# Designing a minibinder against a HipA N-terminal domain protein

How do you cover a greasy surface without stranding the charges scattered around it? That is the chemical problem at this site on a HipA N-terminal domain-containing protein from Bacteroidota. It combines a helical stretch rich in phenylalanine with β-strands where hydrophobic, acidic and basic side chains sit side by side.

Target sequence: MMFKNIFYRFLKNEEQEDLYIPESSDTFFALFYKDLIIGKLSVKNGVWEFRYSESFKNQDIVQKIIDFPDTEKIYISDKLWPFFAHRIPGLAQPSVKKIIEEENIDHDNEVDLLKRFGHKSIANPFELTPELG

Starting minibinder, 79 residues: EEFYYYENVNYEDVEPLTKEEFEIIRDNITKFALFLKDYFDADSVEYYEDKDGNLYIAISPDLIVYISPGEGIGPVKKQ

A model of the two together, with the target as the first chain:
């Protein structure tokens, strides 16, 4: 397989789509178990990234997340993983609609929804906190 | 658990990159990984950076790309 040829195709594609356009503002979240940082979730240009922290890798009390079985990998997806996405409630619920309207949240913006609603999960004890901007 | 992708690199198939070409990949690693994911029609993609700055993009369990600042770009050998 000629990966260098694939890289040149990537470069050509980027030139036609405004190569090196400054990325939109990155959004970062820290995932915690109590006071222990587990990892960081980020998104830029519609692409999600998850990585375990060094602090997590240096302890053996909290087990790794099943969806992220390798503590040394950086996970990339154009779709938010279910581990995080399920923290966003159903938008049709009246109480959720009211919050969205009152706070002028963009209901089409998954990042803004995750910031507002994603702190706690009913499925796991991990808390997700937007990092201060 | 330590990873050992660098132990399985097929150096005979590694094609050289210039420093500029490597830096383009490194500075755009997320975009390049997504390009590879789409090129191979994969569901997701992951990457790993080792202590020496080598990058490994895992498109599937059997398709992992090695990218080295000193050696270039090529496949990881399947054991």
């Amino acid at each position: 397989m000629m990966f260098k040829n694939i890289f040149y195709r990537f470069l050509k594609n980027e030139e036609q789509e405004d190569l090196y356009i400054p990325e939109s503002s990155d959004t970062f979240f820290a995932l915690f178990y109590k006071d222990l940082i587990i990892g960081k979730l980020s998104v830029k240009n519609g692409v999600w990234e998850f990585r375990y922290s060094e602090s997590f890798k240096n302890q053996d009390i909290v087990q790794k997340i099943i969806d992220f079985p390798d503590t040394e990998k950086i996970y990339i997806s154009d779709k938010l993983w279910p581990f995080f996405a399920h923290r966003i409630p159903g938008l049709a619920q009246p109480s959720v609609k009211k919050i969205i309207e009152e706070e002028n949240i963009d209901h089409d913006n998954e990042v803004d929804l995750l910031k507002r609603f994603g702190h706690k999960s009913i499925a796991n004890p991990f808390e997700l906190t937007p990092e201060l901007g | 658990e330590e990873f050992y992708y660098y132990e399985n690199v097929n150096y005979e198939d590694v094609e050289p990159l210039t420093k500029e070409e490597f830096e383009i990949i490194r500075d755009n690693i997320t975009k390049f990984a997504l390009f590879l994911k789409d090129y191979f029609d994969a569901d997701s993609v992951e990457y790993y950076e080792d202590k020496d700055g080598n990058l490994y993009i895992a498109i599937s369990p059997d398709l992992i790309v090695y990218i080295s600042p000193g050696e270039g770009i090529g496949p990881v050998k399947k054991q």

Every structure and binding effect here is computed, and none is measured. Each round mutates the best design so far, which I call the template. The starting design has no reliable docked pose, so we begin without contacts to reason from.

## Round 1: F32R

F32R replaces an aromatic ring on the binder's first helix with a long cationic side chain. Per the model, it probably impairs recognition of the target, and it is dropped. Neither version docks convincingly, so contacts can't explain the loss.

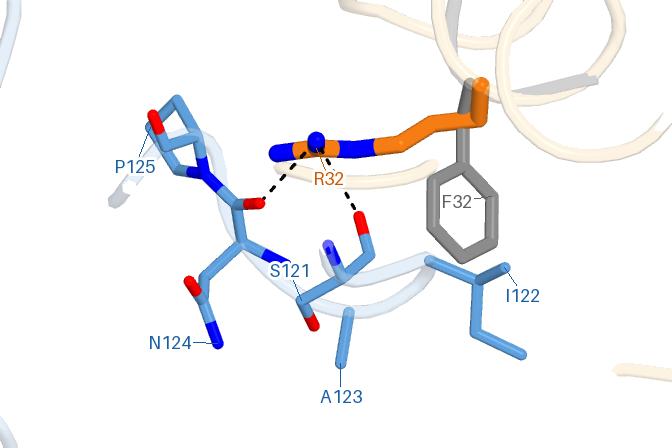
F32R near target S121 to P125, with the old binder laid onto the new pose, the old side chain in gray, the new one in orange and target residues in blue. Here and below, any dashes link polar atoms that lie close in one sampled model; the text goes by what most predictions agree on, which may be fewer bonds.

## Round 2: L63V

L63V shortens a hydrophobic side chain on binder strand 3, which has no known contacts yet. The predicted verdict is neutral for binding. The pose remains uncertain, and the template stays.

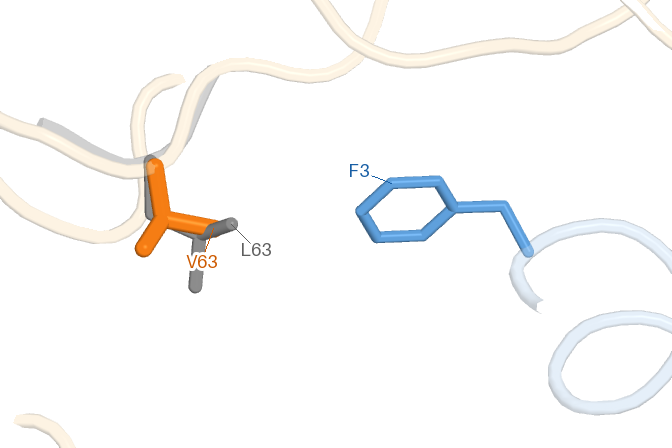
L63V, with target F3.

## Round 3: L34N and V45I

L34N makes a position on binder helix 1 polar, while V45I enlarges a loop residue. With these mutations, predicted affinity holds steady, and neither is kept. Since both designs lack a settled pose, this says little about what either position tolerates.

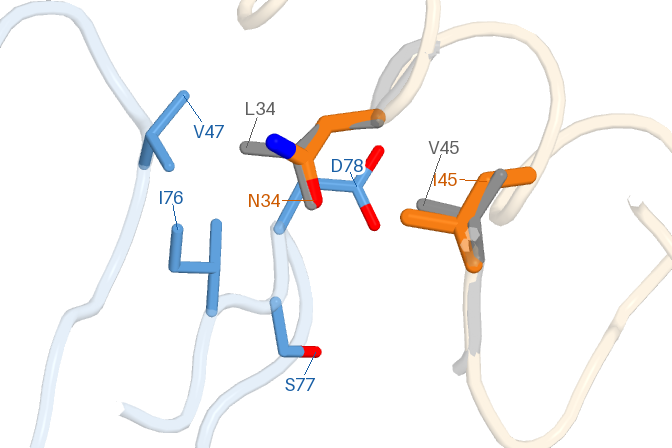
L34N and V45I near target V47, I76, S77 and D78, with the old binder laid onto the new pose.

## Round 4: K31R and E46S

K31R swaps one cation for another on binder helix 1, and E46S removes a negative charge from strand 1. Neither old residue has an assignable partner. Relative to the template, predicted binding improves, and both mutations carry forward.

A credible pose now appears. Binder R31 lies against target F10 and forms a salt bridge with E14, while binder S46 sits against target K73 and Y75. Arginine's flat guanidinium suits an aromatic neighbour beside an acid, and serine may fit the strand more easily than glutamate. I can't split the credit between them.

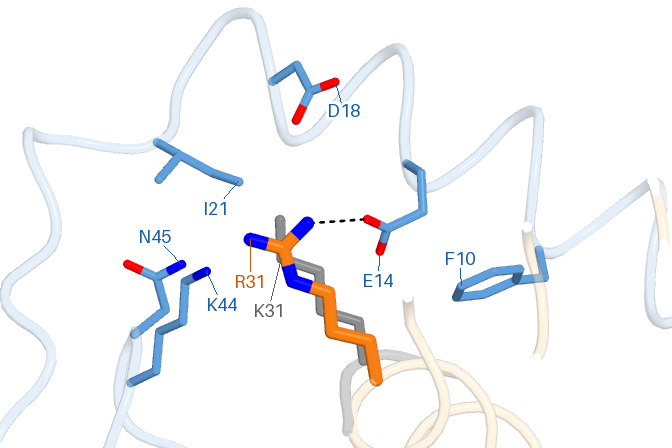
K31R, with target residues including F10, E14 and D18.

## Round 5: L63A

L63A trims a binder leucine that only grazes target F3. Predicted binding comes out flat, so the template is unchanged. Alanine has no persistent contact, suggesting that the leucine contributes little, as the earlier valine result also allows.

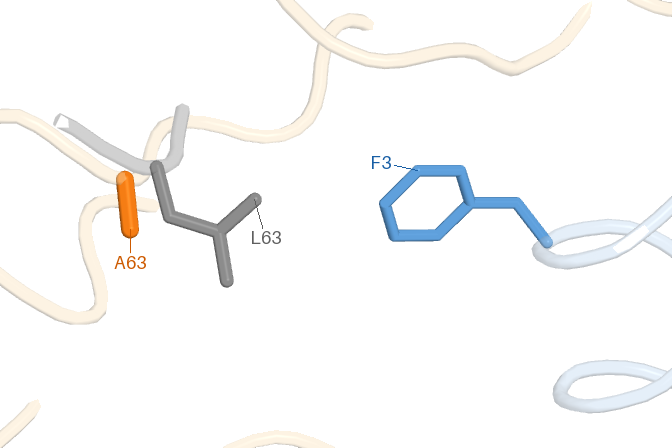
L63A, with target F3.

## Round 6: T30P and S46E

T30P replaces a binder helix residue that touches target V47 and I76 and hydrogen-bonds to E49. S46E restores glutamate beside target K73 and Y75. The model says the pair probably impairs recognition, and it is discarded.

The pose becomes unreliable. Proline has no hydroxyl to offer target E49 and can distort a helix, while glutamate undoes part of round 4. Either could be responsible.

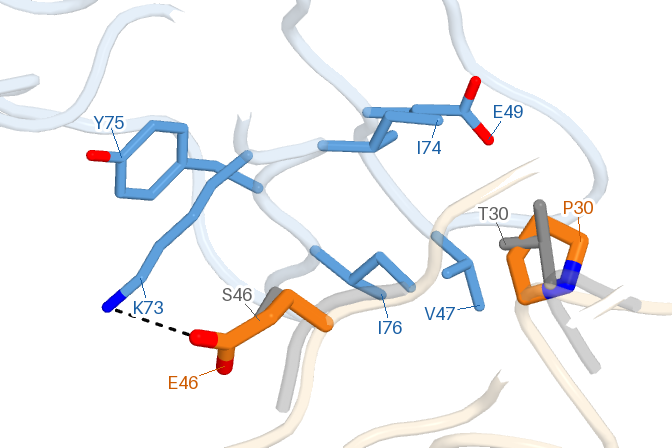
T30P and S46E, with target V47, E49 and K73 to I76.

## Round 7: Y47I

Y47I changes a residue on binder strand 1 that shares a backbone hydrogen bond with target I74 and rests against I74 and I76. The computed verdict is destabilizing for binding, so tyrosine stays.

No dependable pose survives. Isoleucine is normally comfortable in a strand, so I suspect the missing piece is the broad ring covering the target's two isoleucines.

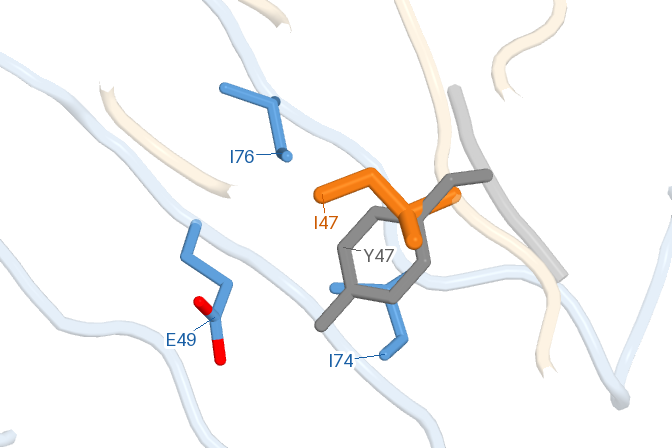
Y47I, with target E49, I74 and I76.

## Round 8: F32H and F40Y

Both mutations make rings on binder helix 1 more polar. F32 contacts target F7 and F10, and F40 contacts target M2, F3 and I6. Predicted affinity falls sharply, and both are rejected.

The model no longer places the binder reliably. Burying an imidazole or a hydroxyl among nonpolar side chains costs hydration with little in return, which could apply at either position.

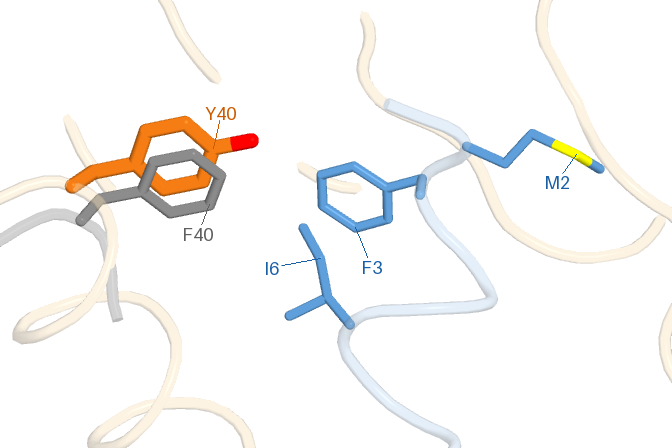
F40Y, with target M2, F3 and I6.

## Round 9: L17P and L34R

L17P alters a binder loop residue touching target K4, and L34R alters a helix residue touching target V47. Against the template, predicted binding deteriorates badly, and both leucines stay.

The docked arrangement is again in doubt. Proline may bend the loop unfavorably, or arginine may bring charge into a hydrophobic contact, and this round can't separate the two.

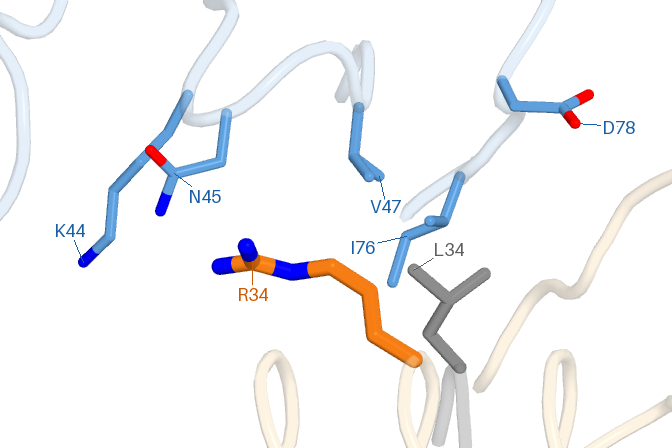
L34R, with target residues including V47, I76 and D78.

## Round 10: P75A

P75A removes the ring that binder strand 4 sets against target F3. Predicted binding goes down, and the mutation is dropped. The pose loses its definition too. Proline often stacks well on aromatics and also restrains the backbone, so alanine may give up both benefits.

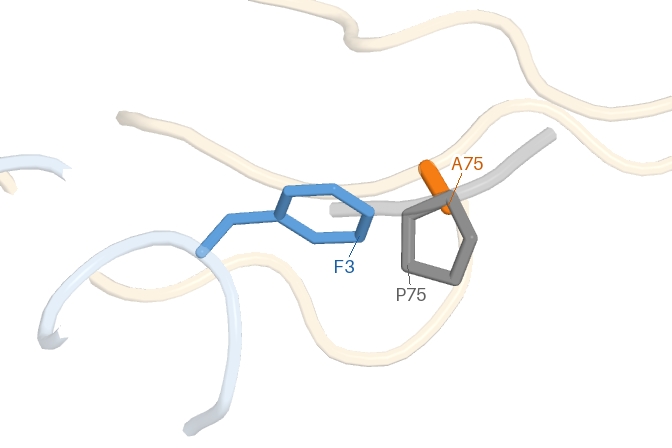
P75A, with target F3.

## Round 11: F32W

F32W enlarges the binder ring lying against target F7 and F10. According to the model, it probably leaves recognition intact, and the template keeps phenylalanine.

Tryptophan retains both partners and reaches target I6. Elsewhere, binder K37 gains a salt bridge with target D78, while binder I73 loses touch with target K4. There seems to be room for a larger aromatic, but no net reward.

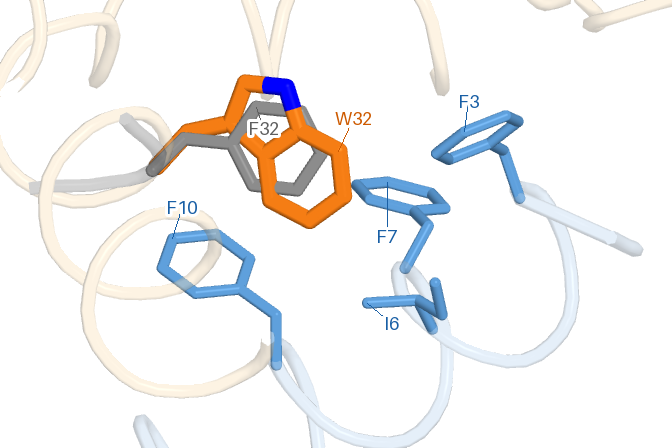
F32W, with target F3, I6, F7 and F10.

## Round 12: F32R

F32R returns, this time in a template where binder F32 has defined contacts with target F7 and F10. The predicted verdict is strongly destabilizing for binding, and it is discarded.

No trustworthy pose remains. With tryptophan tolerated and arginine unfavorable in both backgrounds, the likely requirement is a large nonpolar ring.

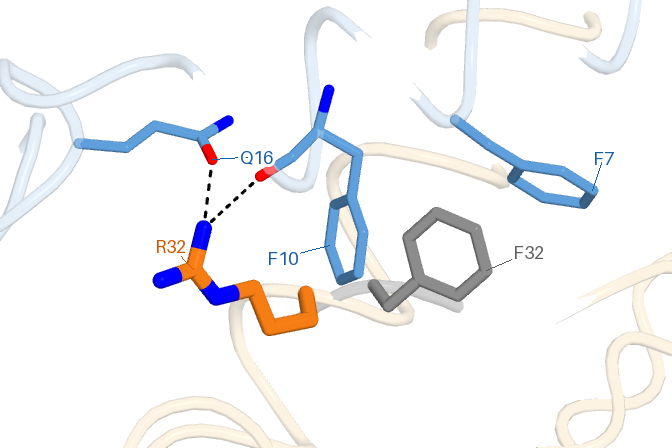
F32R, with target F7, F10 and Q16.

## Round 13: T30S

T30S removes a methyl group from the binder residue that touches target V47 and I76 and hydrogen-bonds to E49. With this mutation, predicted affinity rises substantially, and the variant becomes the template.

Serine keeps the bond to target E49 and the contact with I76, but no longer touches V47. Perhaps threonine's branch crowds the site or strains the helix. The contacts alone don't explain so large a gain.

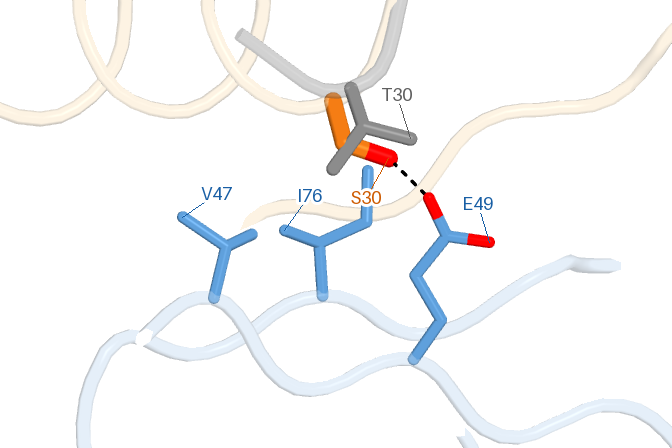
T30S, with target V47, E49 and I76.

## Round 14: Y39E and Y56W

Y39E puts an acid on binder helix 1 where tyrosine touches target I6. Y56W enlarges a strand 2 residue with no lasting target contact. Relative to the template, predicted binding is unchanged, and neither is kept.

Binder E39 still touches target I6 and adds a salt bridge with R9. Binder R31 also packs against target E14, while W56 finds no partner. An exposed ion pair competes with water, so it may only repay the loss of the ring.

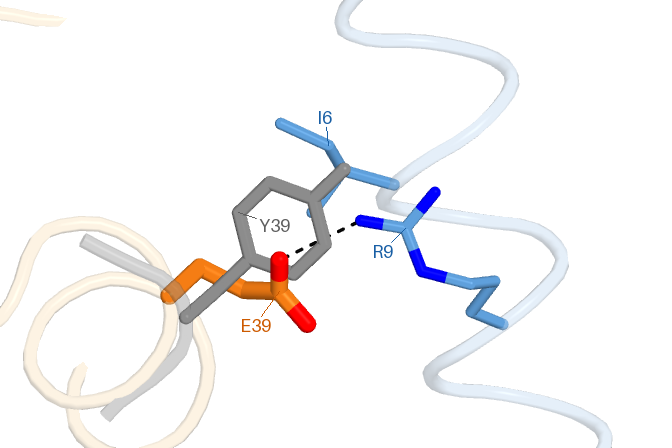
Y39E, with target I6 and R9.

## Round 15: Y11E

Y11E adds a charge to a binder loop that makes no regular contact with the target at this position. Predicted binding stays flat, and so the template stands. Glutamate finds no partner either, as you would expect outside the interface.

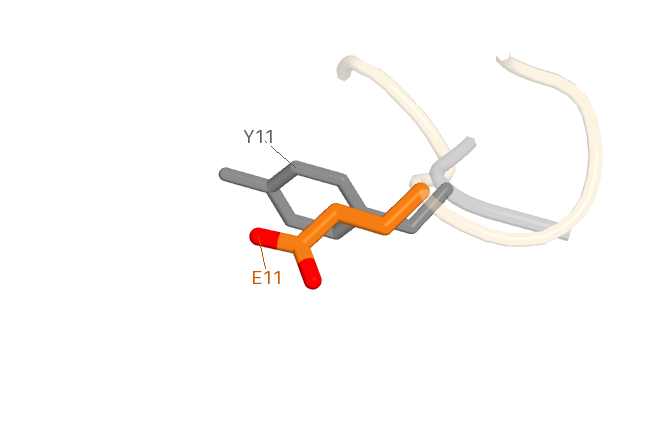
Y11E, with no target residue close enough to draw.

## Round 16: N8K and Y39E

N8K changes a binder loop residue with no stable target contact, and Y39E again replaces the tyrosine against target I6. The model suggests that recognition is probably left intact, and neither mutation carries forward.

Binder K8 stays uninvolved, E39 again touches target I6 and pairs with R9, and binder L34 picks up target D78. That salt bridge has now appeared twice without a predicted benefit.

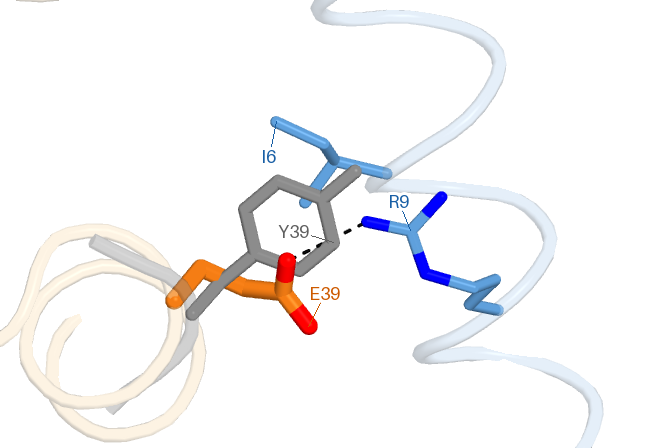
Y39E, with target I6 and R9.

## Round 17: A58S

A58S adds a hydroxyl on binder strand 2, where alanine just brushes target K73. The computed verdict is stabilizing for binding, and this becomes the template.

Serine hydrogen-bonds to target K73. It plausibly turns a marginal contact into a useful one while adding very little bulk.

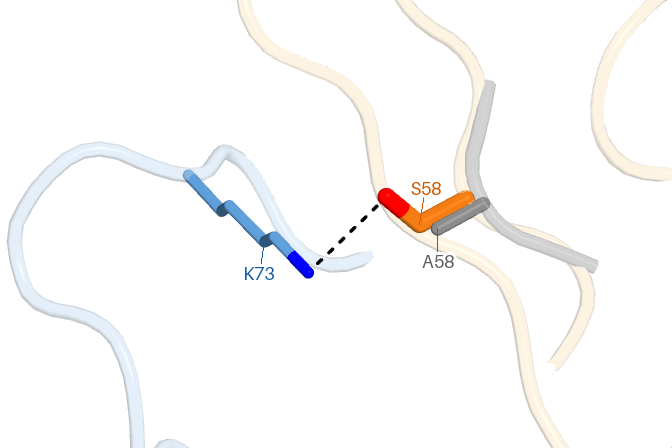
A58S, with target K73.

## Round 18: Y47R and S58G

Y47R replaces the binder tyrosine that pairs with the backbone of target I74 and covers I74 and I76. S58G removes the side chain bonded to target K73. Predicted affinity falls steeply, and the pair is rejected.

Binder R47 keeps those strand contacts and gains a salt bridge with target E49, but it also approaches the like-charged target R51. Binder G58 loses its contact altogether. Repulsion, the missing ring, the lost hydrogen bond and a floppier strand could all contribute.

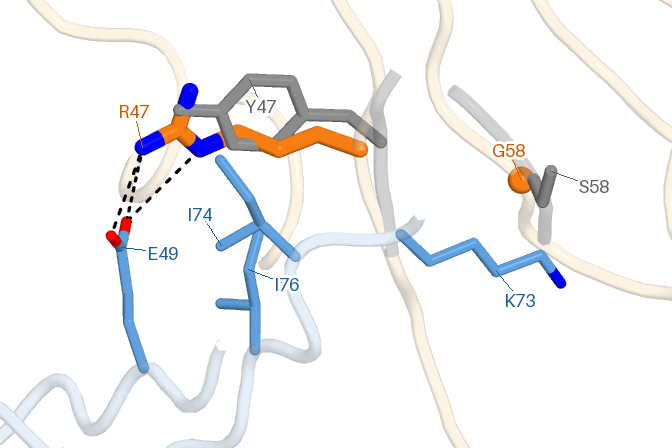
Y47R and S58G, with target E49, K73, I74 and I76.

## Round 19: A33L

A33L enlarges a residue on binder helix 1 that only skims target I76. Compared with the template, predicted binding deteriorates, so alanine stays.

Leucine does pack against target I76, and binder L17 gains target F7. However, the salt bridge from binder E21 to target K4 disappears, as does the hydrogen bond from binder S30 to target E49. The extra bulk probably nudges the helix out of position.

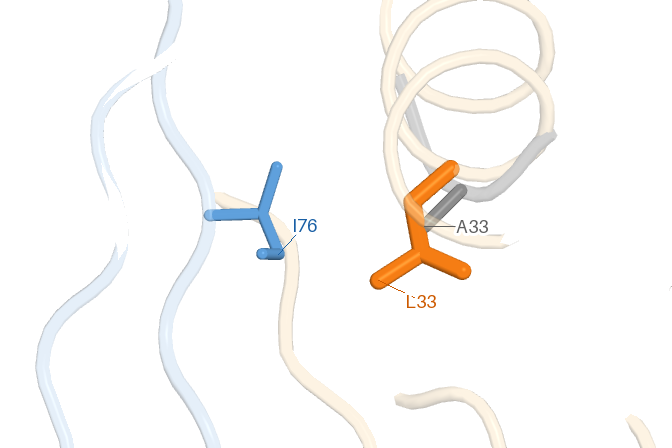
A33L, with target I76.

## What this target wants

The best design overall is the template from round 17, carrying T30S, K31R, E46S and A58S. It has a well-defined modelled interface and is predicted to bind far better than the start.

Final sequence: EEFYYYENVNYEDVEPLTKEEFEIIRDNISRFALFLKDYFDADSVSYYEDKDGNLYISISPDLIVYISPGEGIGPVKKQ

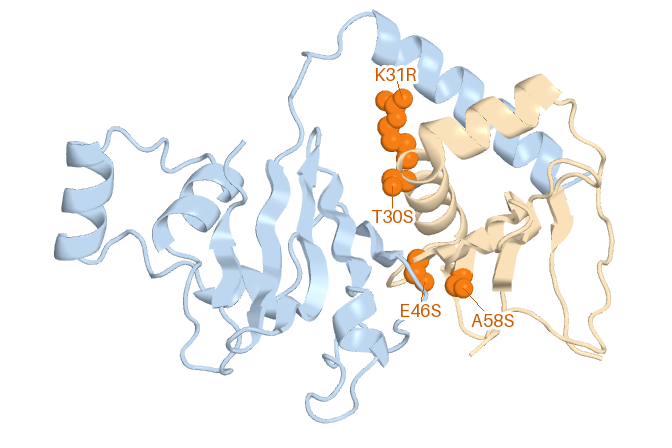
The final complex, with the target in pale blue, the binder in pale orange and side chains that differ from the start as orange spheres.

Against the target's N-terminal helix, the predictions favor nonpolar rings: phenylalanine or tryptophan at binder position 32 for target F7 and F10, and proline at binder 75 for target F3. Binder F35 and F40 extend this patch, though neither is tested alone. Around it, binder R31 and E21 form salt bridges with target E14 and K4, and binder E15 hydrogen-bonds to the backbone of target M1 to K4.

Along the target's strands, the predictions favor backbone pairing through binder V45 and Y47, with the tyrosine ring covering target I74 and I76. Nearby side chains do best small: serine at binder 30 for target E49, serine at 58 for target K73, and alanine at 33. Serine at binder 46 fits this pattern, although its predicted benefit is inseparable from that of R31.

The changes to avoid are charge at binder position 32, loss of the rings at 47 or 75, and extra bulk at 30 or 33. The paired mutations also suggest caution with new prolines and with polar groups in the hydrophobic patches. Binder positions 8, 11, 39, 56 and 63 look tolerant of the substitutions tried, and an added salt bridge does not by itself mean stronger predicted binding.